# A nanobody against the MgtE intracellular N domain

## The starting interface

We began with a 125-residue nanobody, modelled against an MgtE intracellular N domain-containing protein from Ectothiorhodospira. The structures and binding effects, however plausible, were all computed rather than measured.

The target: MTRIINHMGRLMNQVLRTLESPARPPAESYPVAEAIRRGDFGSARLNFLKLPRQSQIRMLQTMDQSAIRRLTLGLPDTTLAHLCAQGPAPLGKTIVGALPEGRRRGVSLMCEQHRRQHS

The starting binder: QVQLQESGGGTVQPGGSLKLSCSAAPELASSIKAMGWFRQAPGQEREFVAGIRSNFGTTYYADSVKGRFTISRDNAMNAVYLQMNSVKAEDTAVYYCAARARWSLFLREEDFDYWGQGTQVTVSS

Computed backbone of the complex, before any changes:
């Protein structure tokens, strides 16, 4: 029984990996994409926060700058700093540039601190 | 009116190289959110080969071509290129350029609205 259950678990993971492709992102991203399509950025942010960091970065790289702005304005500054630090530099510039002036300095400083810790 | 025009197809020996080009009409080019290449071999479904998004220039490749093919674009997104290196017999297909002016998380065939007429690539030994 235990061996059969473990074997089925491995088969399921293999199937999920073969369904993932550049043309078909992981299923966990679908609720975020659907919420963005509807213009429901509240739901989009809630589901976005559930994604692994690298999936968050990959999703942001698919989006235009206006959609990134609408999504990221409602996210915590600490989340934005991590996205800025771990993502490509152009994405970080887009995230920080989309913020009101009062938030930019704090997010930029945290982003730089995180980058230095992981250099 | 033709929105996308492919060029550069032809015959190439296994292990050789070929560069495909796709030009977008200027009015389409200003609104493009993504462009890509699909291919269809005889008796097969059309399959994704490579794609590039206009924001950030992120590139995507099918596993079968990764490391051998490179997609690139000019600065204005007027044209996209597919550099095909180390070609194999299984790369023989009609190659289609595709584009869209809207956002989608996906790069599936149904997520592209504009298509070229196709250019034949033949890898013959």
């Amino acid at each position: 029984m235990t061996r059969i259950i473990n074997h089925m678990g491995r088969l399921m993971n293999q199937v999920l990996r073969t369904l993932e492709s550049p043309a078909r992102p992981p299923a966990e991203s679908y609720p975020v994409a659907e919420a963005i399509r509807r213009g429901d950025f509240g739901s989009a942010r809630l589901n976005f926060l559930k994604l692994p960091r690298q999936s968050q970065i990959r999703m942001l790289q698919t989006m235009d700058q206006s959609a990134i702005r609408r999504l990221t304005l409602g996210l915590p500054d600490t989340t934005l700093a991590h996205l800025c630090a771990q993502g490509p530099a152009p994405l970080g510039k887009t995230i920080v540039g989309a913020l009101p002036e009062g938030r930019r300095r704090g997010v930029s400083l945290m982003c730089e601190q995180h980058r230095r810790q992981h250099s | 009116q033709v929105q996308l025009q492919e060029s550069g197809g032809g015959t190439v020996q296994p292990g050789g190289s070929l560069k495909l080009s796709c030009s977008a009409a200027p009015e389409l080019a200003s609104s493009i959110k993504a462009m890509g290449w699909f291919r269809q071999a005889p008796g097969q479904e059309r399959e994704f080969v490579a794609g590039i998004r206009s924001n950030f220039g992120t590139t995507y490749y099918a596993d079968s071509v990764k490391g051998r093919f490179t997609i690139s674009r000019d600065n204005a997104m007027n044209a996209v290129y597919l550099q095909m290196n180390s070609v194999k017999a299984e790369d023989t297909a009609v190659y289609y350029c595709a584009a869209r002016a809207r956002w989608s998380l996906f790069l599936r065939e149904e997520d592209f609205d504009y298509w070229g007429q196709g250019t034949q690539v033949t890898v013959s030994s």

Numbering ran sequentially along each chain, with no antibody scheme. From CDR2, Phe56 nestled among the target's Gln61, Ile68, Pro90, Leu91 and Thr94. From CDR3, Trp103 lay against target Ala33, Ile36 and Met63 and hydrogen-bonded to Thr62, while Leu105 covered target Pro25, Ser29, Ala33 and Met59. The next few binder residues followed the target's loop from Pro22 to Pro25. Each variant was compared with its parent, the best design up to that point.

## CDR3 and the target's loop

The first variant was Phe56→Ile/Leu105→Tyr/Phe106→Ala/Leu107→Val. Besides two residues we just met, it replaced Phe106, which touched target Arg24, Pro25 and Tyr30, and Leu107, which touched Pro22 and Ala23. These swaps were predicted to leave a far weaker binder. No reliable pose emerged, so the cause was unclear, though reshaping so much hydrophobic surface could have spoiled the fit.

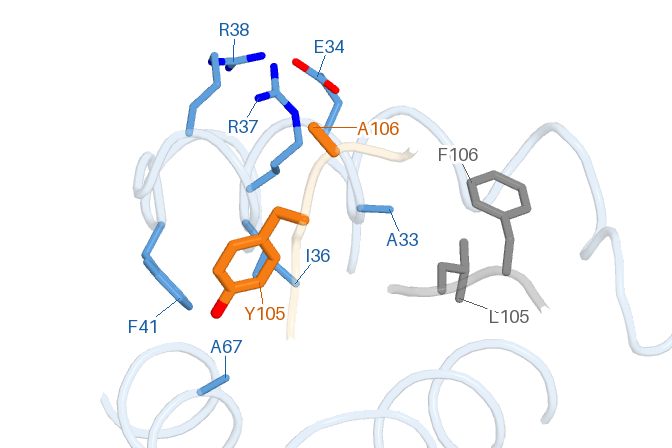
Leu105→Tyr/Phe106→Ala laid onto the parent's pose near target Ala33, Ile36 and Arg37, with old side chains gray, new ones orange and target residues blue. Only one of the repeated predictions is pictured each time, with dashes for its possible hydrogen bonds; the text goes by what most predictions agree on, which may be fewer bonds.

Next came Thr58→Val/Phe106→Gly/Glu109→Pro. Thr58 had grazed target Gln61, Phe106 lay along the target's loop, and Glu109 had no lasting partner. Predicted affinity improved, and this became the parent. Val58 settled against target Gln61, Gly106 only brushed the loop, and binder Arg108 took over from Leu107 in resting against target Ala23. A less polar residue at 58 may have helped, or glycine and proline may have reshaped CDR3. Either way, the ring at 106 appeared dispensable.

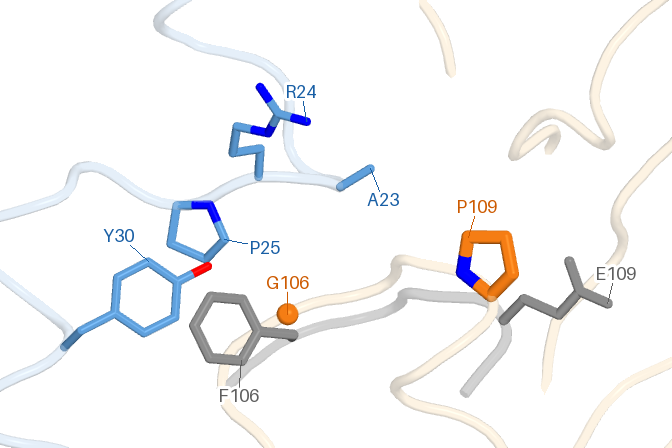
Phe106→Gly/Glu109→Pro, with target Ala23, Arg24, Pro25 and Tyr30.

## The helical surface and its rim

Phe56→Asn/Asp111→Tyr changed the ring beside target Ile68 and Leu91, along with an aspartate that skimmed target Ala23. With these swaps, affinity was expected to fall sharply. The binder could not be placed with confidence; a small polar amide was plausibly a poor match for those nonpolar neighbours.

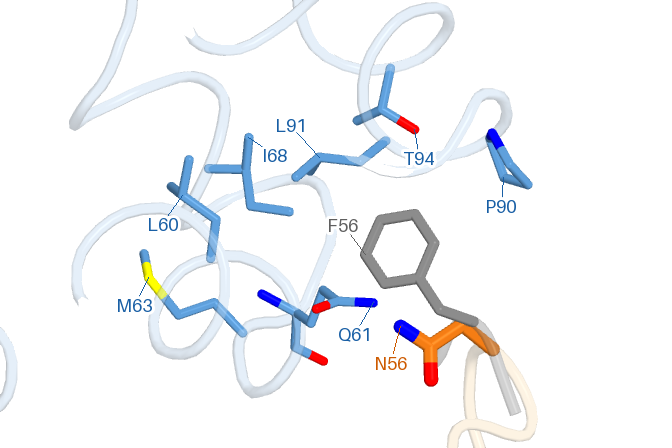
Phe56→Asn laid onto the parent's pose, among target Gln61, Ile68, Pro90 and Leu91.

Phe56→Arg/Leu105→Tyr altered the same ring and the leucine between target Pro25, Ala33 and Met59. The result was likely a far poorer binder than the parent. It had no dependable pose. Burying a charge or crowding the leucine's site could each have been responsible.

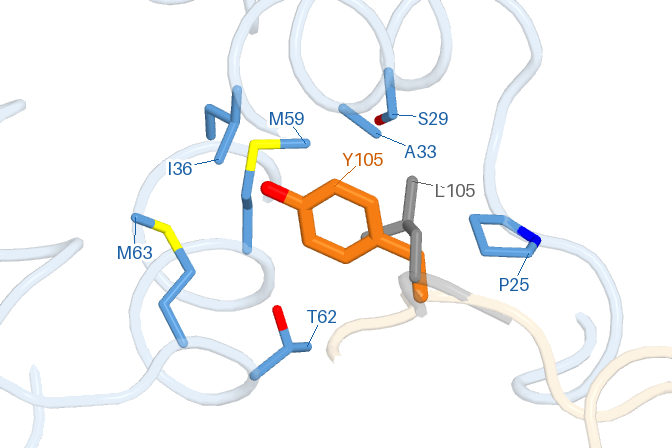
Leu105→Tyr overlaid on the parent's pose, with target Pro25, Ser29, Ala33 and Met59.

Then came Asn55→Leu/Val58→Tyr/Trp103→Asn/Arg108→Trp. On the target, Asn55 had hydrogen-bonded to the Met63 backbone, Val58 met Gln61, Trp103 spanned Ala33, Ile36, Arg37 and Met63, and Arg108 met Ala23. Swapping these in was predicted to weaken binding greatly. The geometry was uncertain, but leucine has no side-chain hydrogen bonds to offer, and asparagine probably could not cover an indole's footprint.

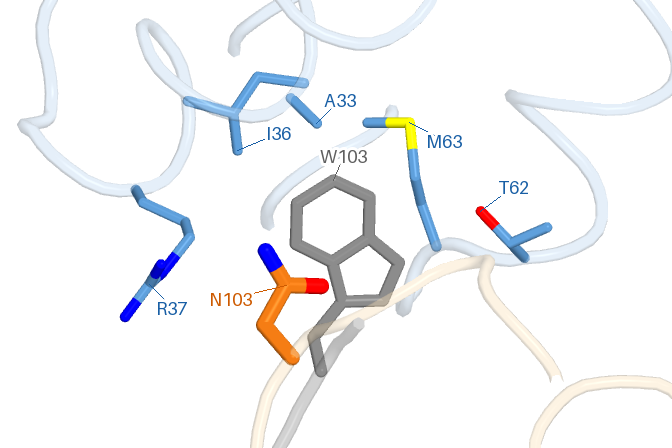
Trp103→Asn laid onto the parent's pose, with target Ala33, Ile36, Arg37 and Thr62.

Arg53→Ser/Val58→Ser/Trp103→Leu/Arg108→Asp revisited three of those positions and added Arg53, which leaned on target Thr62. Computed affinity was much diminished versus the parent. No convincing complex formed. Every new side chain was smaller, so lost contact surface was a reasonable suspect.

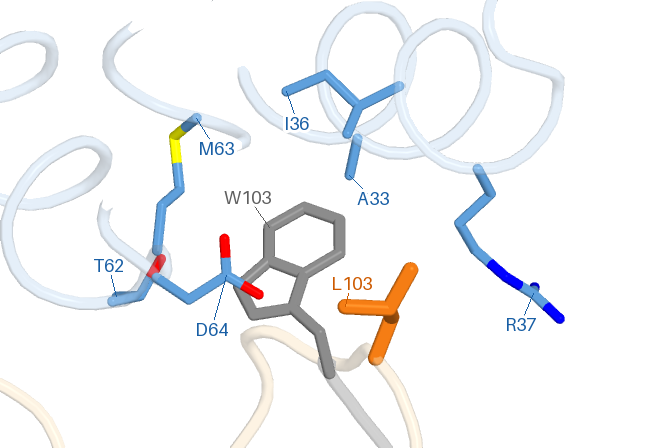
Trp103→Leu overlaid on the parent's pose, with target Ile36, Thr62 and Met63.

In Val58→Ile/Tyr60→Phe/Leu105→Lys/Leu107→Val, the outgoing Val58 had touched target Gln61, Tyr60 and Leu107 touched target Pro22, and Leu105 reached target Met59. Here, modelled affinity dropped steeply, and the pose was unresolved. Lysine in a largely nonpolar site seemed the harshest change, although the conservative swaps could not be cleared.

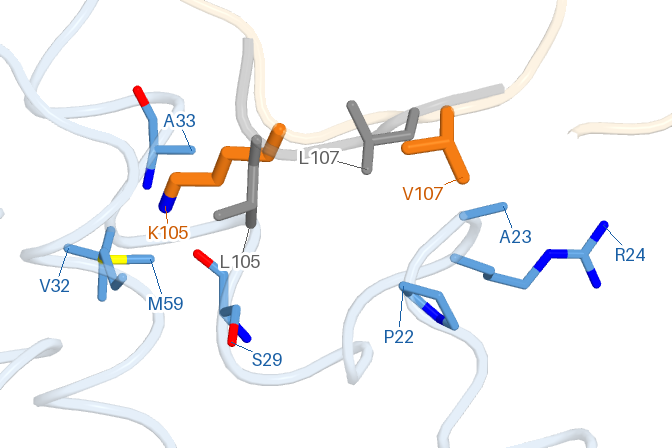
Leu105→Lys/Leu107→Val laid onto the parent's pose, with target Pro22, Ala23, Ala33 and Met59.

Phe56→Met/Val58→Leu/Trp103→Met/Arg108→Met replaced both aromatics on the target's helices, plus the residues against target Gln61 and Ala23. This was likely a much worse binder than the parent. With no trustworthy pose, we could only infer that flexible hydrophobic chains might not substitute for flat, rigid rings.

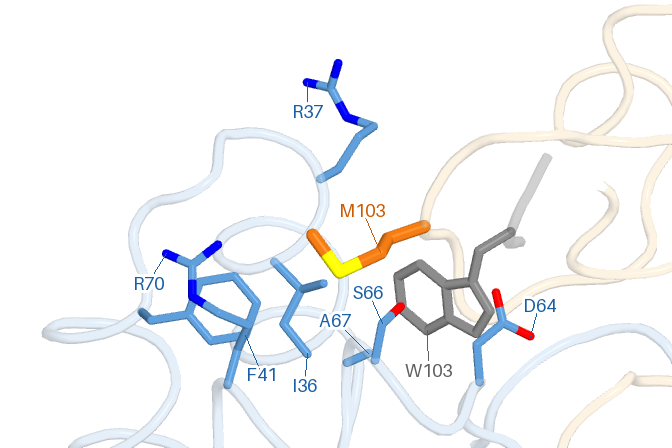
Trp103→Met, with target Ile36, Arg37, Phe41 and Asp64.

## The edges of the interface

Leu107→Arg/Arg108→Lys/Asp111→Gly centred on target Ala23, which shared a backbone hydrogen bond with Leu107, supported Arg108 and lightly met Asp111. The swaps were expected to make the nanobody a far weaker binder. No firm contacts were available to explain it; added positive charge near target Arg24, or a looser CDR3, were possibilities.

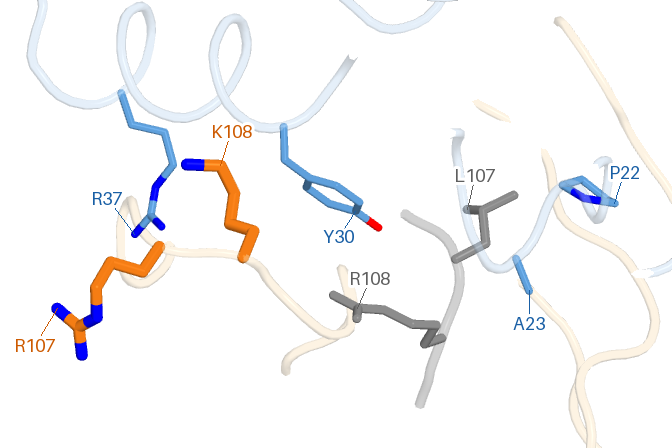
Leu107→Arg/Arg108→Lys overlaid on the parent's pose, with target Pro22, Ala23 and Tyr30.

Leu28→Ile/Arg100→Gln changed a CDR1 and a CDR3 residue, neither in regular contact with the target. Predicted affinity rose over the parent's, and both swaps were carried forward. Binder Trp103 gained a backbone hydrogen bond to target Arg37, and binder Arg102 came against that same arginine despite their like charges. Removing a positive charge may have eased this approach, but the effect was indirect and neither swap was tested alone.

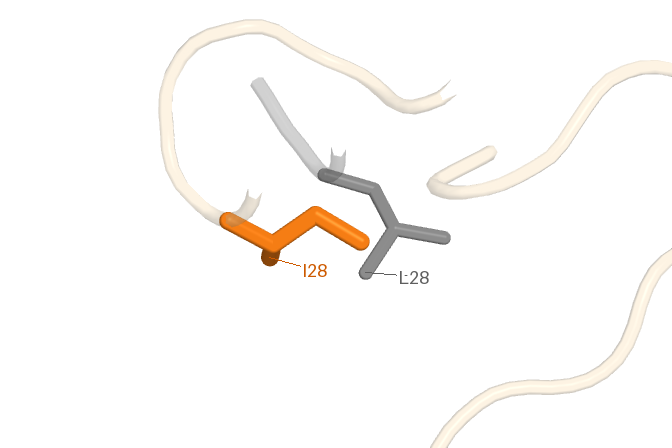
Leu28→Ile, with no target residue close enough to be drawn.

## From the loop across the helices

Tyr60→Ser/Leu105→Lys/Arg108→Val replaced side chains that met the target at Pro22, around Ala33 and Met59, and at Ala23, respectively. With this combination, affinity was predicted to decrease heavily. The binder found no clear placement, and once again a lysine at 105 was a plausible cause.

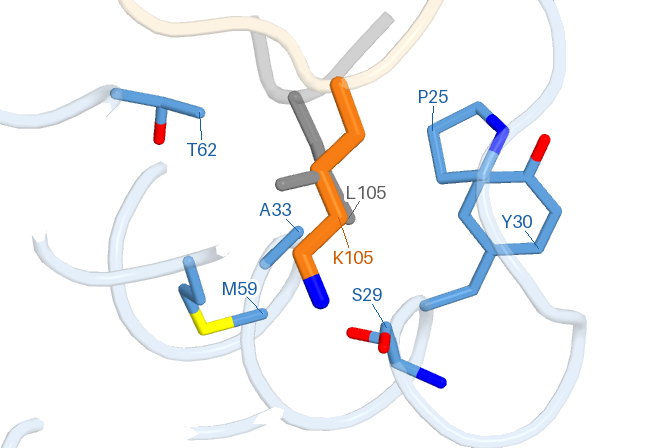
Leu105→Lys laid onto the parent's pose, with target Pro25, Ser29, Ala33 and Met59.

Trp103→Tyr/Leu105→Phe/Gly106→Phe/Leu107→Pro stayed within CDR3. Trp103 and Leu105 both touched target Ala33, while Gly106 and Leu107 by now only skimmed the target's loop. The variant was likely a far poorer binder, and its pose was unreliable. Tyrosine may not have reproduced the indole's fit, and the added bulk and proline could have distorted CDR3.

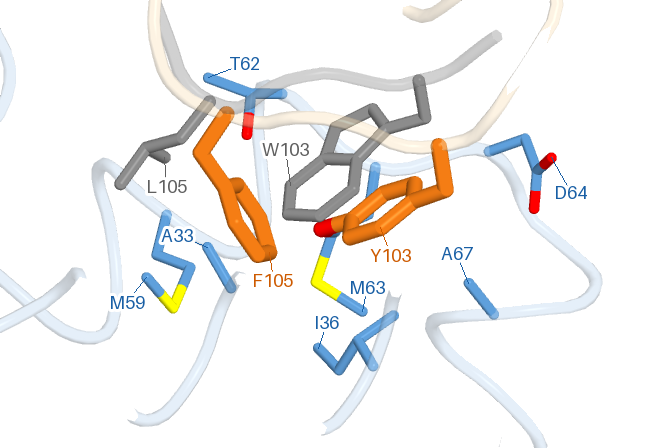
Trp103→Tyr/Leu105→Phe, with target Ala33, Ile36, Met59 and Thr62.

Phe56→Glu/Trp103→Phe exchanged the ring beside target Leu91 and the tryptophan bonded to target Thr62. Swapping in this pair left a much weaker binder in the prediction. No pose was secure, but glutamate would be costly to bury, and phenylalanine lacks the indole's hydrogen-bond donor.

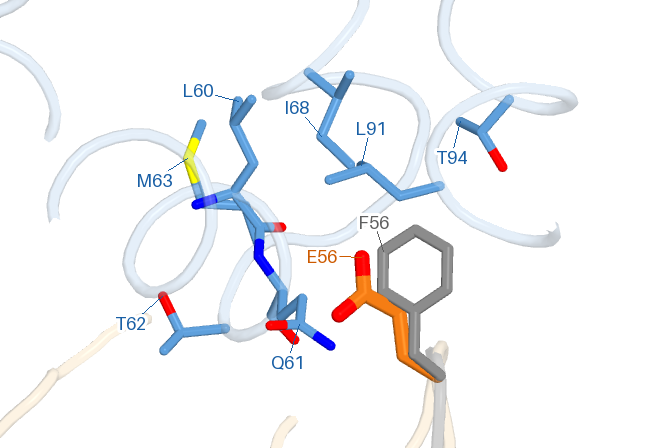
Phe56→Glu overlaid on the parent's pose, with target Gln61, Ile68, Leu91 and Thr94.

Phe56→Tyr/Gly106→Lys/Arg108→Glu added a hydroxyl to that CDR2 ring and replaced two residues beside target Ala23. Predicted affinity ended up far below the parent's. This time we could see a shifted pose. Tyr56 hydrogen-bonded to target Thr94 but lost Ile68, Lys106 reached target Tyr30, and Glu108 had no stable partner. Binder Thr59 and Tyr60 gained contacts between target Ser21 and Pro25, yet Trp103 lost a hydrogen bond to target Thr62 and Leu105 left target Met59. The new contacts apparently did not repay the disturbance of the central ones.

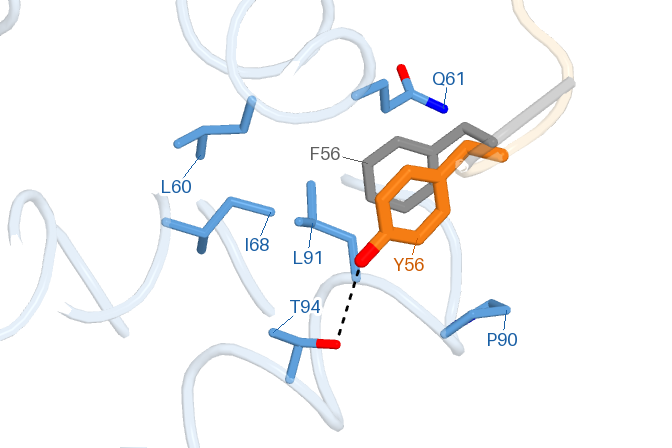
Phe56→Tyr, with the parent laid onto the new pose, among target Gln61, Ile68, Leu91 and Thr94.

In Tyr60→Ala/Ala101→Val/Leu107→Tyr/Arg108→Thr, the old Tyr60 had rested on target Pro22 and Arg108 on target Ala23; Leu107 grazed both, and Ala101 made no consistent contact. With these swaps, affinity was expected to increase, and the variant was kept. Tyr107 lay against target Ala23 and restored the backbone hydrogen bond, Thr108 met target Arg24, and Ala60 only brushed Pro22. Better backbone pairing and a neutral neighbour for the target's arginine may together have seated CDR3 more comfortably.

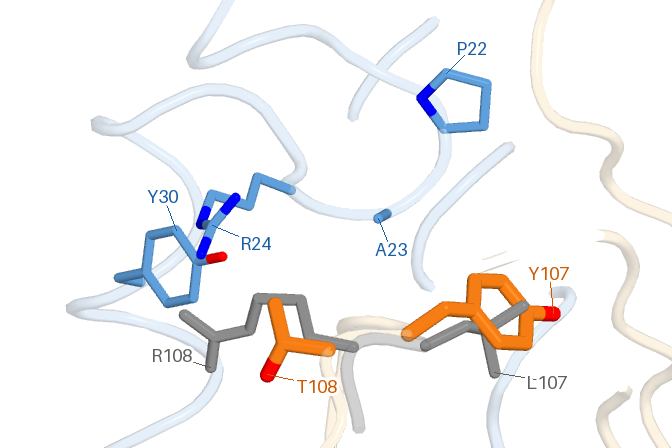
Leu107→Tyr/Arg108→Thr, with target Pro22, Ala23, Arg24 and Tyr30.

## The whole interface

That variant was the best overall, predicted to bind far better than the start. It carried Leu28→Ile/Thr58→Val/Tyr60→Ala/Arg100→Gln/Ala101→Val/Phe106→Gly/Leu107→Tyr/Arg108→Thr/Glu109→Pro.

Its sequence: QVQLQESGGGTVQPGGSLKLSCSAAPEIASSIKAMGWFRQAPGQEREFVAGIRSNFGVTAYADSVKGRFTISRDNAMNAVYLQMNSVKAEDTAVYYCAAQVRWSLGYTPEDFDYWGQGTQVTVSS

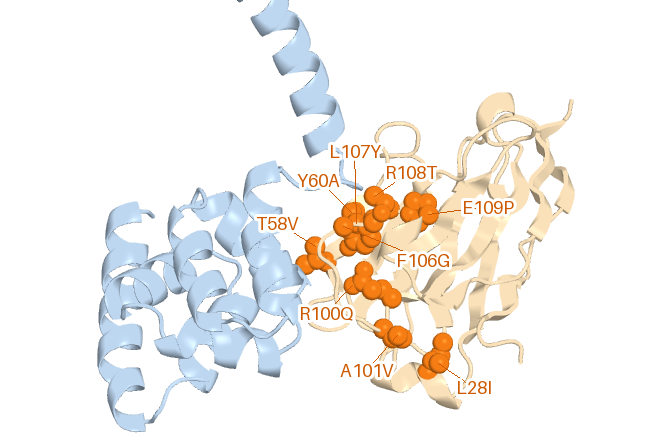
The final complex, with the target pale blue, the binder pale orange and side chains that differ from the start as orange spheres.

So what did this target want? The predictions favored three binder anchors: phenylalanine at 56 against target Ile68, Pro90 and Leu91; tryptophan at 103, combining broad contact with hydrogen bonds to target Thr62; and leucine at 105 between target Pro25 and Met59. Every variant that changed one fared far worse, though none was changed alone. Around them, Lys33 kept a salt bridge to target Asp64, and Asn55 a hydrogen bond to the target's Met63 backbone.

The room for change lay outside those anchors. In combination, the predictions favored a small hydrophobic residue at 58, glycine at 106, tyrosine at 107 with its backbone paired to target Ala23, and neutral residues at 100 and 108. They argued against charging, shrinking or enlarging the anchors, and against gaining peripheral contacts at their expense.